Designing a nanobody against an ester cyclase

An arginine stands on one of the helices of our target, an ester cyclase. Its side chain offers a long hydrocarbon stem to lean on and a charged tip that can hydrogen-bond to a passing loop. Our binder is a nanobody that lays a loop alongside it. Every structure and binding effect here comes from computation, and none from laboratory measurement.

The target sequence is: MAEDAKGLARRWFEEVWNKKREEAISEMFAEGREARGLPEPDSVIRGPEEFKKFYRVMVQTFPDLHVDLDDLIEEGDRVAVRWTATMTHLGDGLGYAPTKKALTLVGASFLRCEDGKIVEGVNFMDFTRLIGELKK

The starting nanobody is: EVQLVESGGGVVQPGGSLRLSCAASGSSVSDYTNAWYRQAPGKQRELVALITISGITYSADSVKGRFTISRVNAKDTVYLQMNSLRPEDTALYYCYMLFVTPDEVASYWGQGTLVTVSS

Computed backbone of the complex, before any changes:
């Protein structure tokens, strides 16, 4: 049975962000494709290797980062995910000394999926507010 | 191959103490952020305590003041000292190690050791 877009989205967040399996990025994000809006609205990440660079900074900064999926809406090969990420500021990867603050980031991801891989993504989150908390 | 083996779980009365151990093989614990997570039946896995490569420690609010994570690099072992145990601490406790560089993330989980707090 082919995995639907909801299934791929659940597996993506669980394997990549919750279990922190870096290899899953190459398994599930298609080569030569774009992820947009991560972390800032005009940011573009092209392919798994660029995604891994961003991913490593986030995991170093927030080693306990965990994403709960609050809502998933699927139509055809597309899925919209509203999510809540919880984390603790324990690393300096974003340029601020660790504060040990518990932090929450709410966001949404719009994904298109083909043959068990994410082929496009557009992400929305209030990253500026998150960064503001690291300064306090 | 990196392997993590937890030990020290068991049955204990409320107010008692246990010390969990996580022995690492195939790598040095000093190269990792080390953590203990727990999962009670029907609940999501949750962070209990963490120690960074530089030695910064963190404990979840629910266990702060009662549980202490530590690491002995010469033994490649991470510990969780659990004091003043409560029935709500009953869970499967997992050892976790996270390696992060600009070029790699690697993560490893142990199989878990069961802690039961009951009278």
């Amino acid at each position: 049975m082919a995995e639907d877009a909801k299934g791929l989205a659940r597996r993506w967040f669980e394997e990549v962000w919750n279990k922190k399996r870096e290899e899953a990025i190459s398994e599930m994000f298609a080569e030569g494709r774009e992820a947009r809006g991560l972390p800032e609205p005009d940011s573009v990440i092209r392919g798994p290797e660029e995604f891994k660079k961003f991913y490593r900074v986030m995991v170093q900064t927030f080693p306990d980062l965990h994403v709960d999926l609050d809502d998933l809406i699927e139509e055809g090969d597309r899925v919209a995910v509203r999510w809540t990420a919880t984390m603790t500021h324990l690393g300096d990867g974003l340029g601020y000394a660790p504060t040990k603050k518990a932090l929450t980031l709410v966001g949404a991801s719009f994904l298109r999926c083909e043959d068990g891989k994410i082929v496009e993504g557009v992400n929305f989150m209030d990253f500026t507010r998150l960064i503001g908390e690291l300064k306090k | 191959e990196v392997q993590l083996v937890e030990s020290g779980g068991g049955v204990v009365q409320p107010g008692g103490s246990l010390r969990l151990s996580c022995a690492a093989s195939g790598s040095s614990v000093s190269d990792y952020t080390n953590a203990w997570y727990r999962q009670a039946p029907g609940k999501q896995r949750e962070l209990v305590a963490l120690i960074t490569i530089s030695g910064i420690t963190y404990s979840a609010d629910s266990v702060k003041g009662r549980f202490t994570i530590s690491r002995v690099n010469a033994k490649d072992t991470v510990y969780l000292q659990m004091n003043s145990l409560r029935p709500e601490d009953t869970a499967l406790y997992y050892c976790y190690m996270l390696f992060v560089t600009p070029d790699e993330v690697a993560s490893y989980w142990g199989q878990g050791t069961l802690v039961t707090v009951s009278s």

We number sequentially along each chain, without an antibody numbering scheme. The arginine is the target's Arg56. The nanobody's CDR3 loop meets it and the nearby Lys19, Lys20, Glu22, Tyr55, Val59, Gln60 and Pro63. CDR2 lies against a second patch, around the target's Thr88, Leu90, Pro98 and Lys100. Each candidate is made from the running best, and every change is to the nanobody.

We begin with Thr101 to Gln, in CDR3, where the threonine only grazes the target's Arg56. This binder is predicted to be looser than the starting design. It has no reliable pose, so contacts cannot tell us why, and we keep threonine.

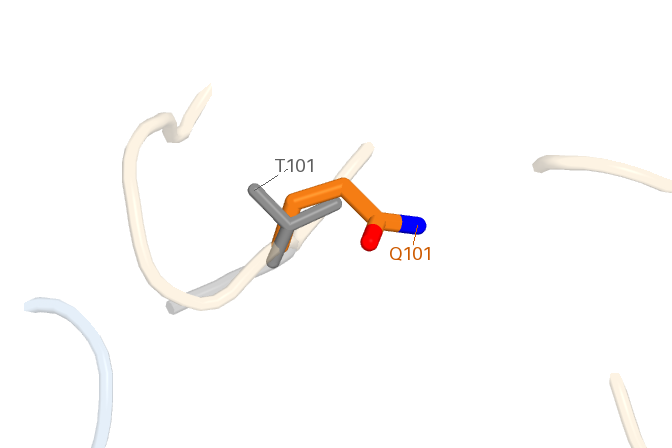
Thr101 to Gln, with the old side chain gray and the new one orange; target residues, blue in these close-ups, are too distant to appear here. Only one of the repeated predictions is pictured each time, with dashes for its possible hydrogen bonds; only those that persist from model to model count as bonds in the text.

Next is Tyr58 to Ala, in CDR2, where the ring rests on the target's Thr88 and Leu90. Computed against the running best, the outcome is positive for binding. Alanine just brushes Leu90, while the nanobody's Leu50 gains contact with the target's Asp64. Perhaps the ring was keeping the surfaces from settling together. We carry alanine forward.

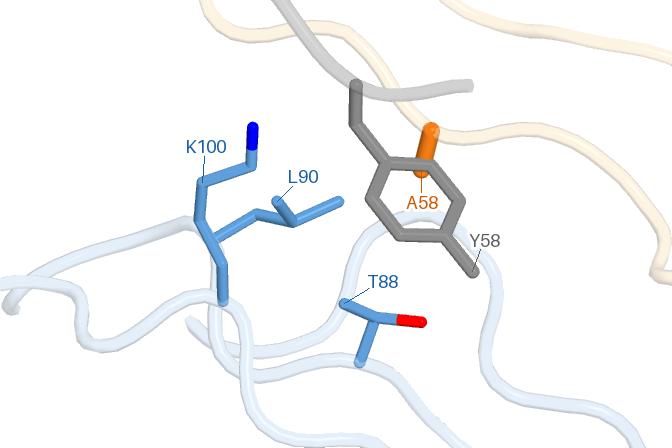
Tyr58 to Ala, beside the target's Thr88, Leu90 and Lys100.

Nearby we try Ile56 to Leu, replacing a side chain that lies against the target's Pro98 and Lys100. Judged against the running best, it improves predicted binding. Leucine contacts Leu90 and Pro98, and the nanobody's Leu50 trades Leu90 for Pro63. Branching farther from the backbone may suit this hydrophobic patch. Leucine stays.

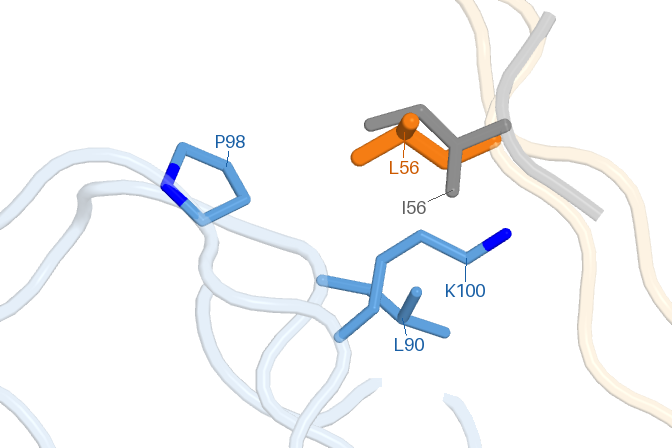
Ile56 to Leu, with the target's Leu90, Pro98 and Lys100.

Back in CDR3, we pair Pro102 to Ala with Val105 to Ala. The proline's backbone hydrogen-bonds to the target's Arg56. The valine's backbone bonds to Glu22, and it nestles among Glu22, Tyr55, Arg56 and Val59. For this pair, predicted binding worsens. Both backbone bonds survive, but Ala105 reaches neither Arg56 nor Val59, though the nanobody's Val100 picks them up. Lost packing or a floppier loop could be responsible, and we keep neither change.

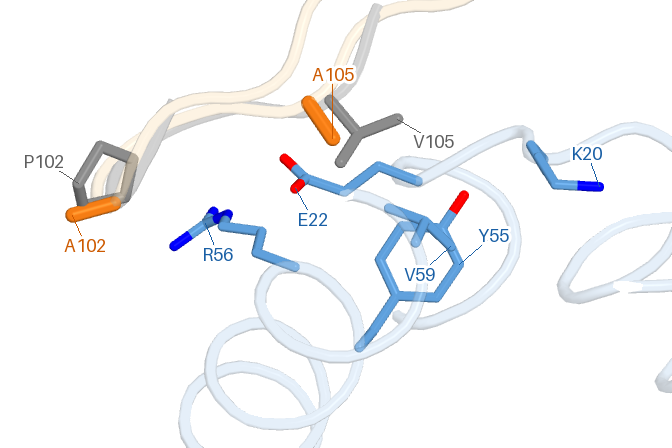
Pro102 to Ala and Val105 to Ala, near the target's Glu22, Tyr55, Arg56 and Val59.

Now take Leu50 to Tyr with Tyr96 to Ala. The CDR2 leucine sits against the target's Pro63 and Asp64, and the CDR3 tyrosine skims Lys19 and Lys20. The binder is expected to be far looser, and no dependable pose emerges. A ring at 50 may crowd the interface, or removing one at 96 may unsettle the loop. We drop both.

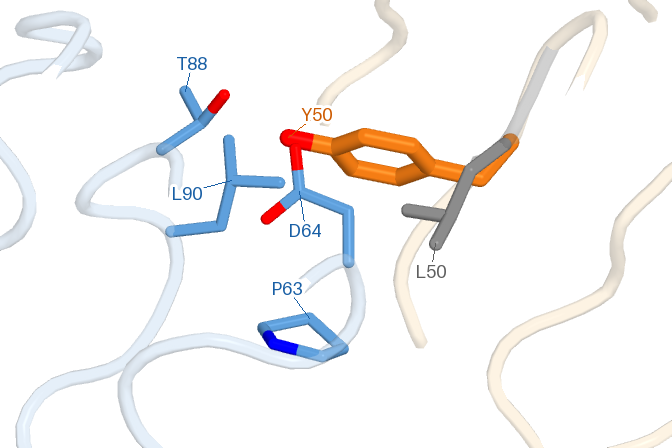
Leu50 to Tyr, laid onto the earlier pose, with the target's Pro63, Asp64, Thr88 and Leu90.

Another candidate combines Val100 to Pro with Pro102 to Leu. The valine contacts the target's Gln60, and the proline makes its backbone bond to Arg56. The computed outcome is strongly negative for binding, and the pose is uncertain. Proline restricts backbone angles, so moving it plausibly reshapes CDR3. The running best stands.

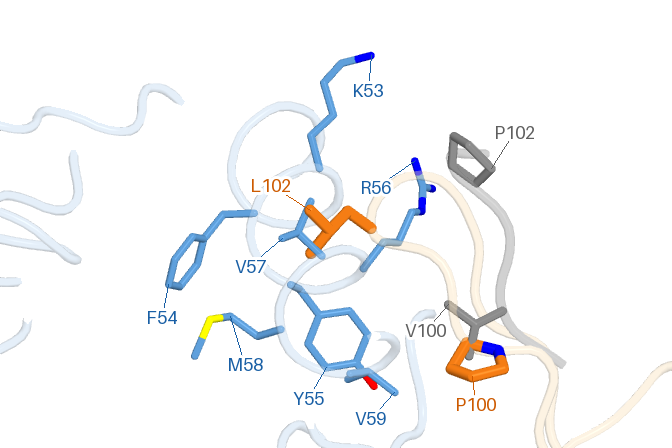
Val100 to Pro and Pro102 to Leu, laid onto the earlier pose, along the target's Lys53 to Val59.

Consider Leu98 to Ser, in CDR3, where leucine spans the target's Lys20, Val59 and Pro63. This greatly diminishes predicted binding. The pose shifts: serine meets Gln60, the nanobody's Tyr37 takes up Lys20 and Pro63, and its Pro102 loses the bond to Arg56. Thr52 and Leu56 in CDR2 also leave the target's Leu90. The leucine seems to be a hydrophobic anchor that a small polar residue cannot replace, so we retain it.

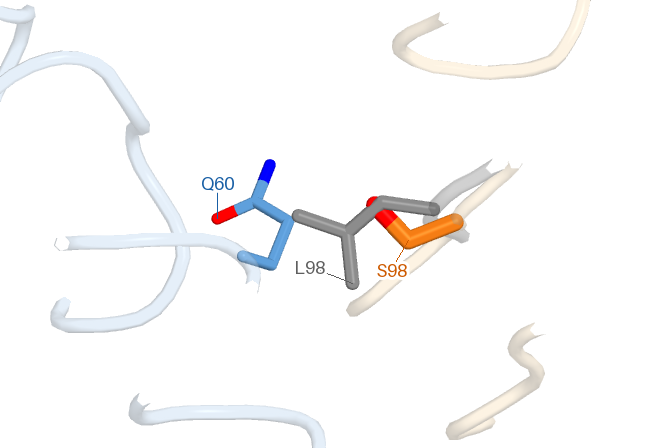
Leu98 to Ser, with the old binder laid onto the new pose, near the target's Gln60.

We turn to Thr101 to Glu with Ser107 to Thr, both in CDR3. The old residues lightly touch the target, the threonine at Arg56 and the serine at Lys19 and Lys20. In the model, binding worsens. Glutamate hardly engages Arg56 despite its opposite charge. Thr107 leans on Lys20, but the nanobody's Val105 loses Val59. Either change could be the cause, and neither is kept.

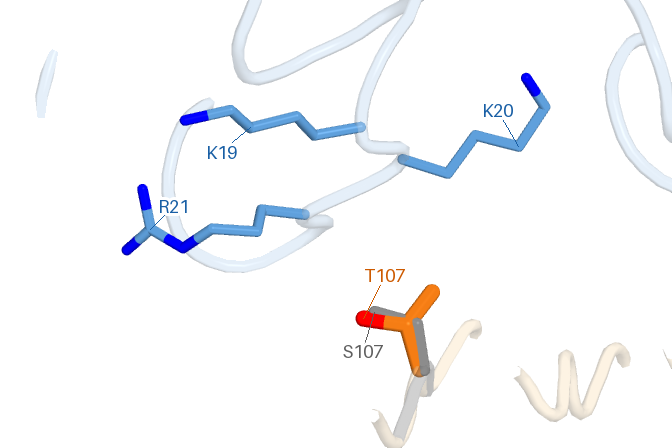
Ser107 to Thr, beside the target's Lys19, Lys20 and Arg21.

Then comes Ser107 to Trp alone, at that same light contact with the target's Lys19 and Lys20. The binder is predicted to be much looser, with no trustworthy pose. The large indole probably lacks room here, and serine remains.

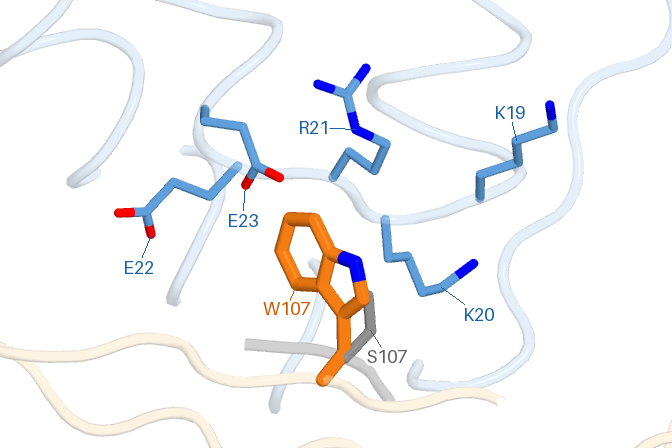
Ser107 to Trp, laid onto the earlier pose, beside the target's Lys19 to Glu23.

In CDR2 we try Thr57 to Lys, where the threonine now just skirts the target's Leu90 and Lys100. The computed outcome is roughly flat for binding. Lysine makes the same glancing contacts, suggesting that this side chain contributes little. We stay with threonine.

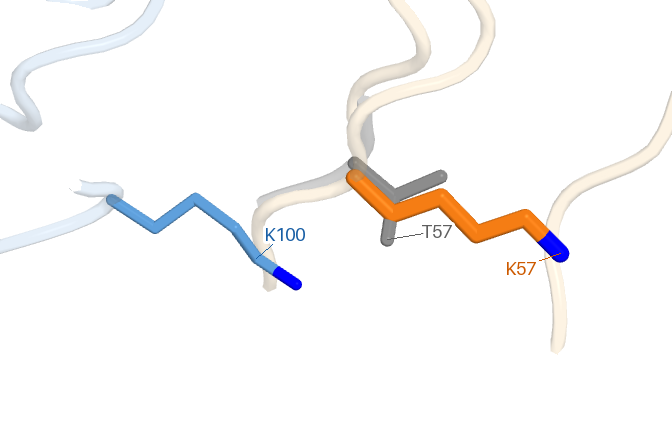
Thr57 to Lys, near the target's Lys100.

Val105 to Ile adds one carbon to the residue seated among the target's Glu22, Tyr55, Arg56 and Val59. Judged against the running best, it sharply reduces predicted binding. Isoleucine keeps all those contacts and the backbone bond, and the nanobody's Val100 adds Arg56. The contacts do not explain the loss, though a tight fit might. Valine stays.

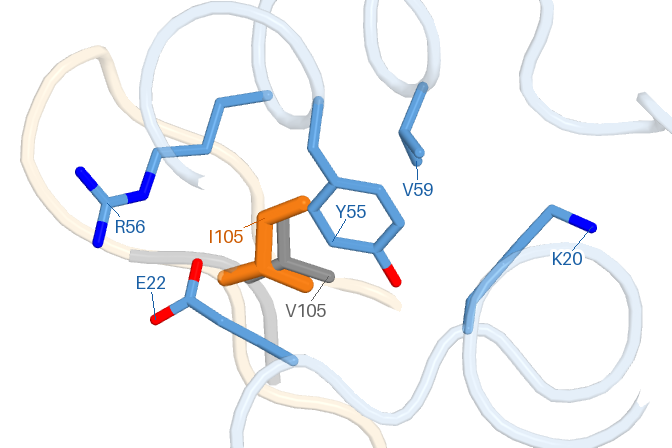
Val105 to Ile, among the target's Lys20, Glu22, Tyr55, Arg56 and Val59.

Val105 to Tyr puts an aromatic ring in that same seat. Here predicted binding worsens. Tyrosine hydrogen-bonds to the target's Tyr55 and the Lys20 backbone, but gives up Val59 and the bond to Glu22. Meanwhile the nanobody's Leu98 loses all three of its partners. The new bonds apparently do not repay the disturbed packing, so we keep valine.

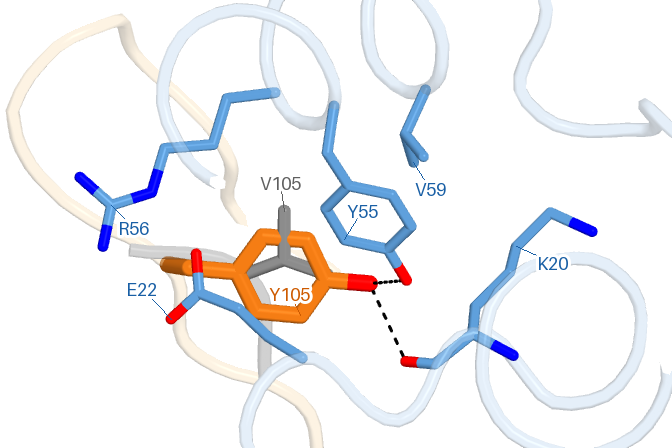
Val105 to Tyr, among the target's Lys20, Glu22, Tyr55, Arg56 and Val59.

Now we combine Ile53 to Thr, in CDR2, with Thr101 to Ser. The isoleucine has no consistent target contact, and the threonine grazes the target's Arg56. This binder is expected to be tighter than the running best. The contacts are essentially unchanged, so they offer no explanation, and we cannot credit either change alone. Both go forward.

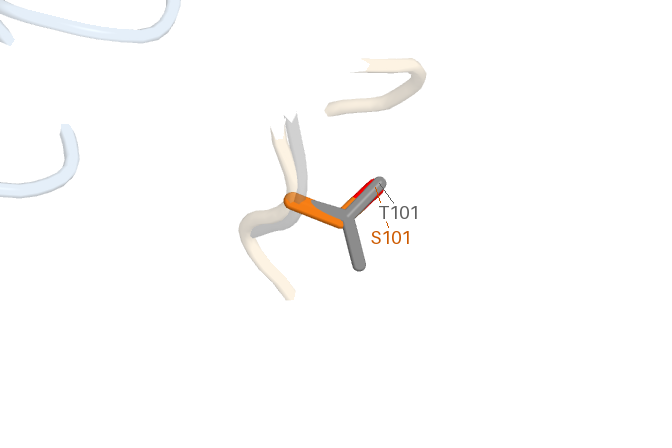
Thr101 to Ser, with no target residue close enough to draw.

On this background we revisit Val105 to Ile. The valine now lies against the target's Tyr55, Arg56 and Val59, still bonding to Glu22 through its backbone. The computed outcome is negative for binding. Isoleucine keeps those contacts and adds packing on Glu22, so more contact need not mean a better fit. Valine remains.

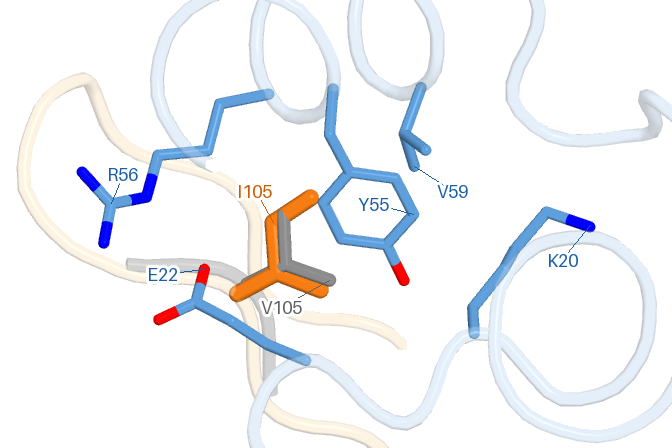
Val105 to Ile on the updated background, with the target's Glu22, Tyr55, Arg56 and Val59.

Next we pair Phe99 to Tyr with Ser107 to Asn, in CDR3. The phenylalanine has no lasting target contact, while the serine now hydrogen-bonds to the backbone of the target's Lys20. Together they improve predicted binding. Tyr99 also lacks steady contact, but Asn107 bonds to the backbones of both Lys19 and Lys20. The amide's reach is a plausible reason, although tyrosine may contribute indirectly. We adopt both.

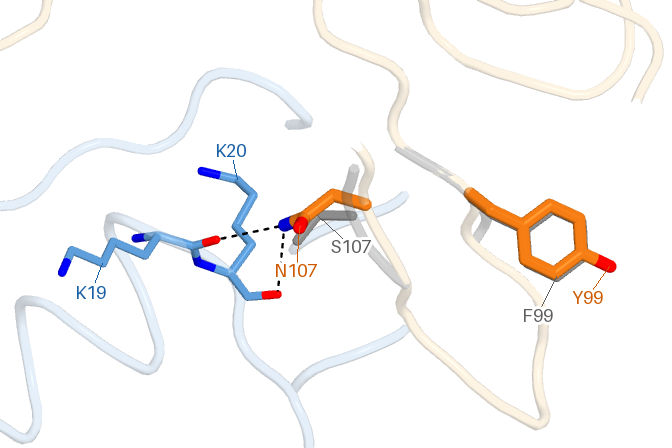
Phe99 to Tyr and Ser107 to Asn, with the target's Lys19 and Lys20.

We follow with Val100 to Leu and Asp103 to Ser. The valine rests on the target's Val59 and Gln60, and the aspartate's backbone bonds to Arg56. Modelled binding worsens greatly. Serine preserves that bond, but Leu100 loses Gln60. The nanobody's Leu98 and Val105 both lose Val59, and its Leu50 loses Leu90. The longer leucine may displace its neighbours, though the pair prevents firm blame. Neither is kept.

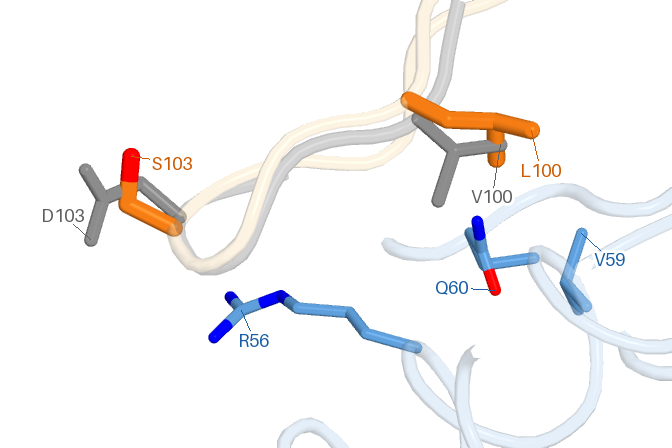
Val100 to Leu and Asp103 to Ser, beside the target's Arg56, Val59 and Gln60.

Asp103 to Gln changes only the CDR3 residue whose backbone makes that bond to the target's Arg56. The binder is predicted to be about on par with the running best. The backbone bond persists, which suggests that the negative charge is dispensable. We leave aspartate in place.

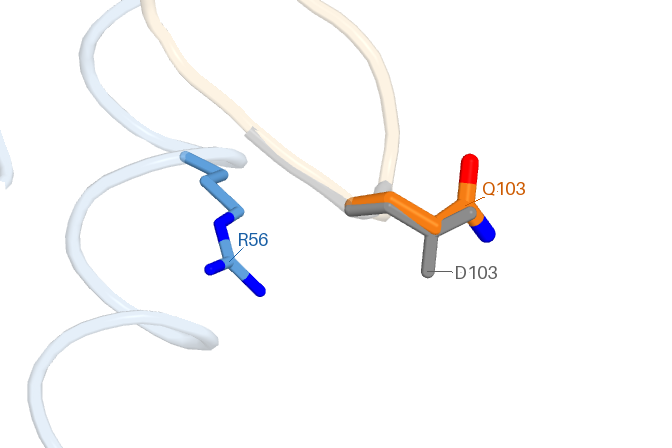
Asp103 to Gln, beside the target's Arg56.

The overall best therefore carries Ile53 to Thr, Ile56 to Leu, Tyr58 to Ala, Phe99 to Tyr, Thr101 to Ser and Ser107 to Asn. It is predicted to bind far better than the start, with a confidently modelled interface.

Its sequence is: EVQLVESGGGVVQPGGSLRLSCAASGSSVSDYTNAWYRQAPGKQRELVALITTSGLTASADSVKGRFTISRVNAKDTVYLQMNSLRPEDTALYYCYMLYVSPDEVANYWGQGTLVTVSS

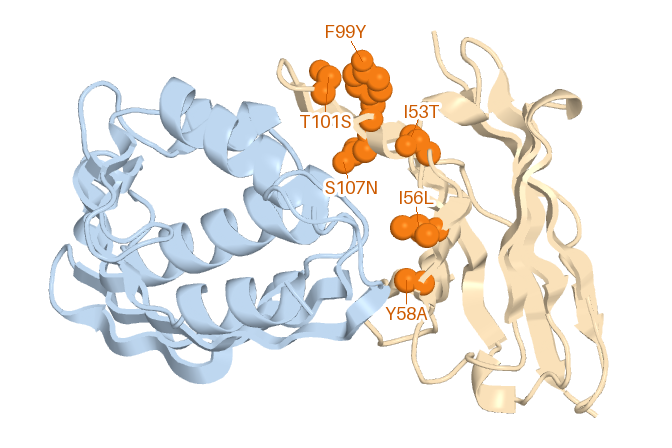
The final complex, with the target pale blue, the binder pale orange and the changed side chains as orange spheres.

So what does this target want? The predictions favor a hydrophobic CDR3 cluster around the target's Val59, with leucine at binder position 98 and compact valines at 100 and 105. They favor a loop whose backbone bonds to the target's Arg56 from positions 102 and 103, and to Glu22 from 105. At 107 they favor a modest polar side chain that reaches the backbone of the target's Lys19 and Lys20, with asparagine doing best in company with Tyr99. In CDR2, they favor leucine at 56 against the target's Leu90 and Pro98, and a small residue at 58, with the best design retaining Leu50 beside them.

Positions 57 and 103 appear tolerant of the side chains tried singly. The predictions argue against shrinking the anchor at 98 to serine, enlarging 105, putting tryptophan at 107, placing a long polar side chain at 101, or moving the loop's proline from 102 to 100.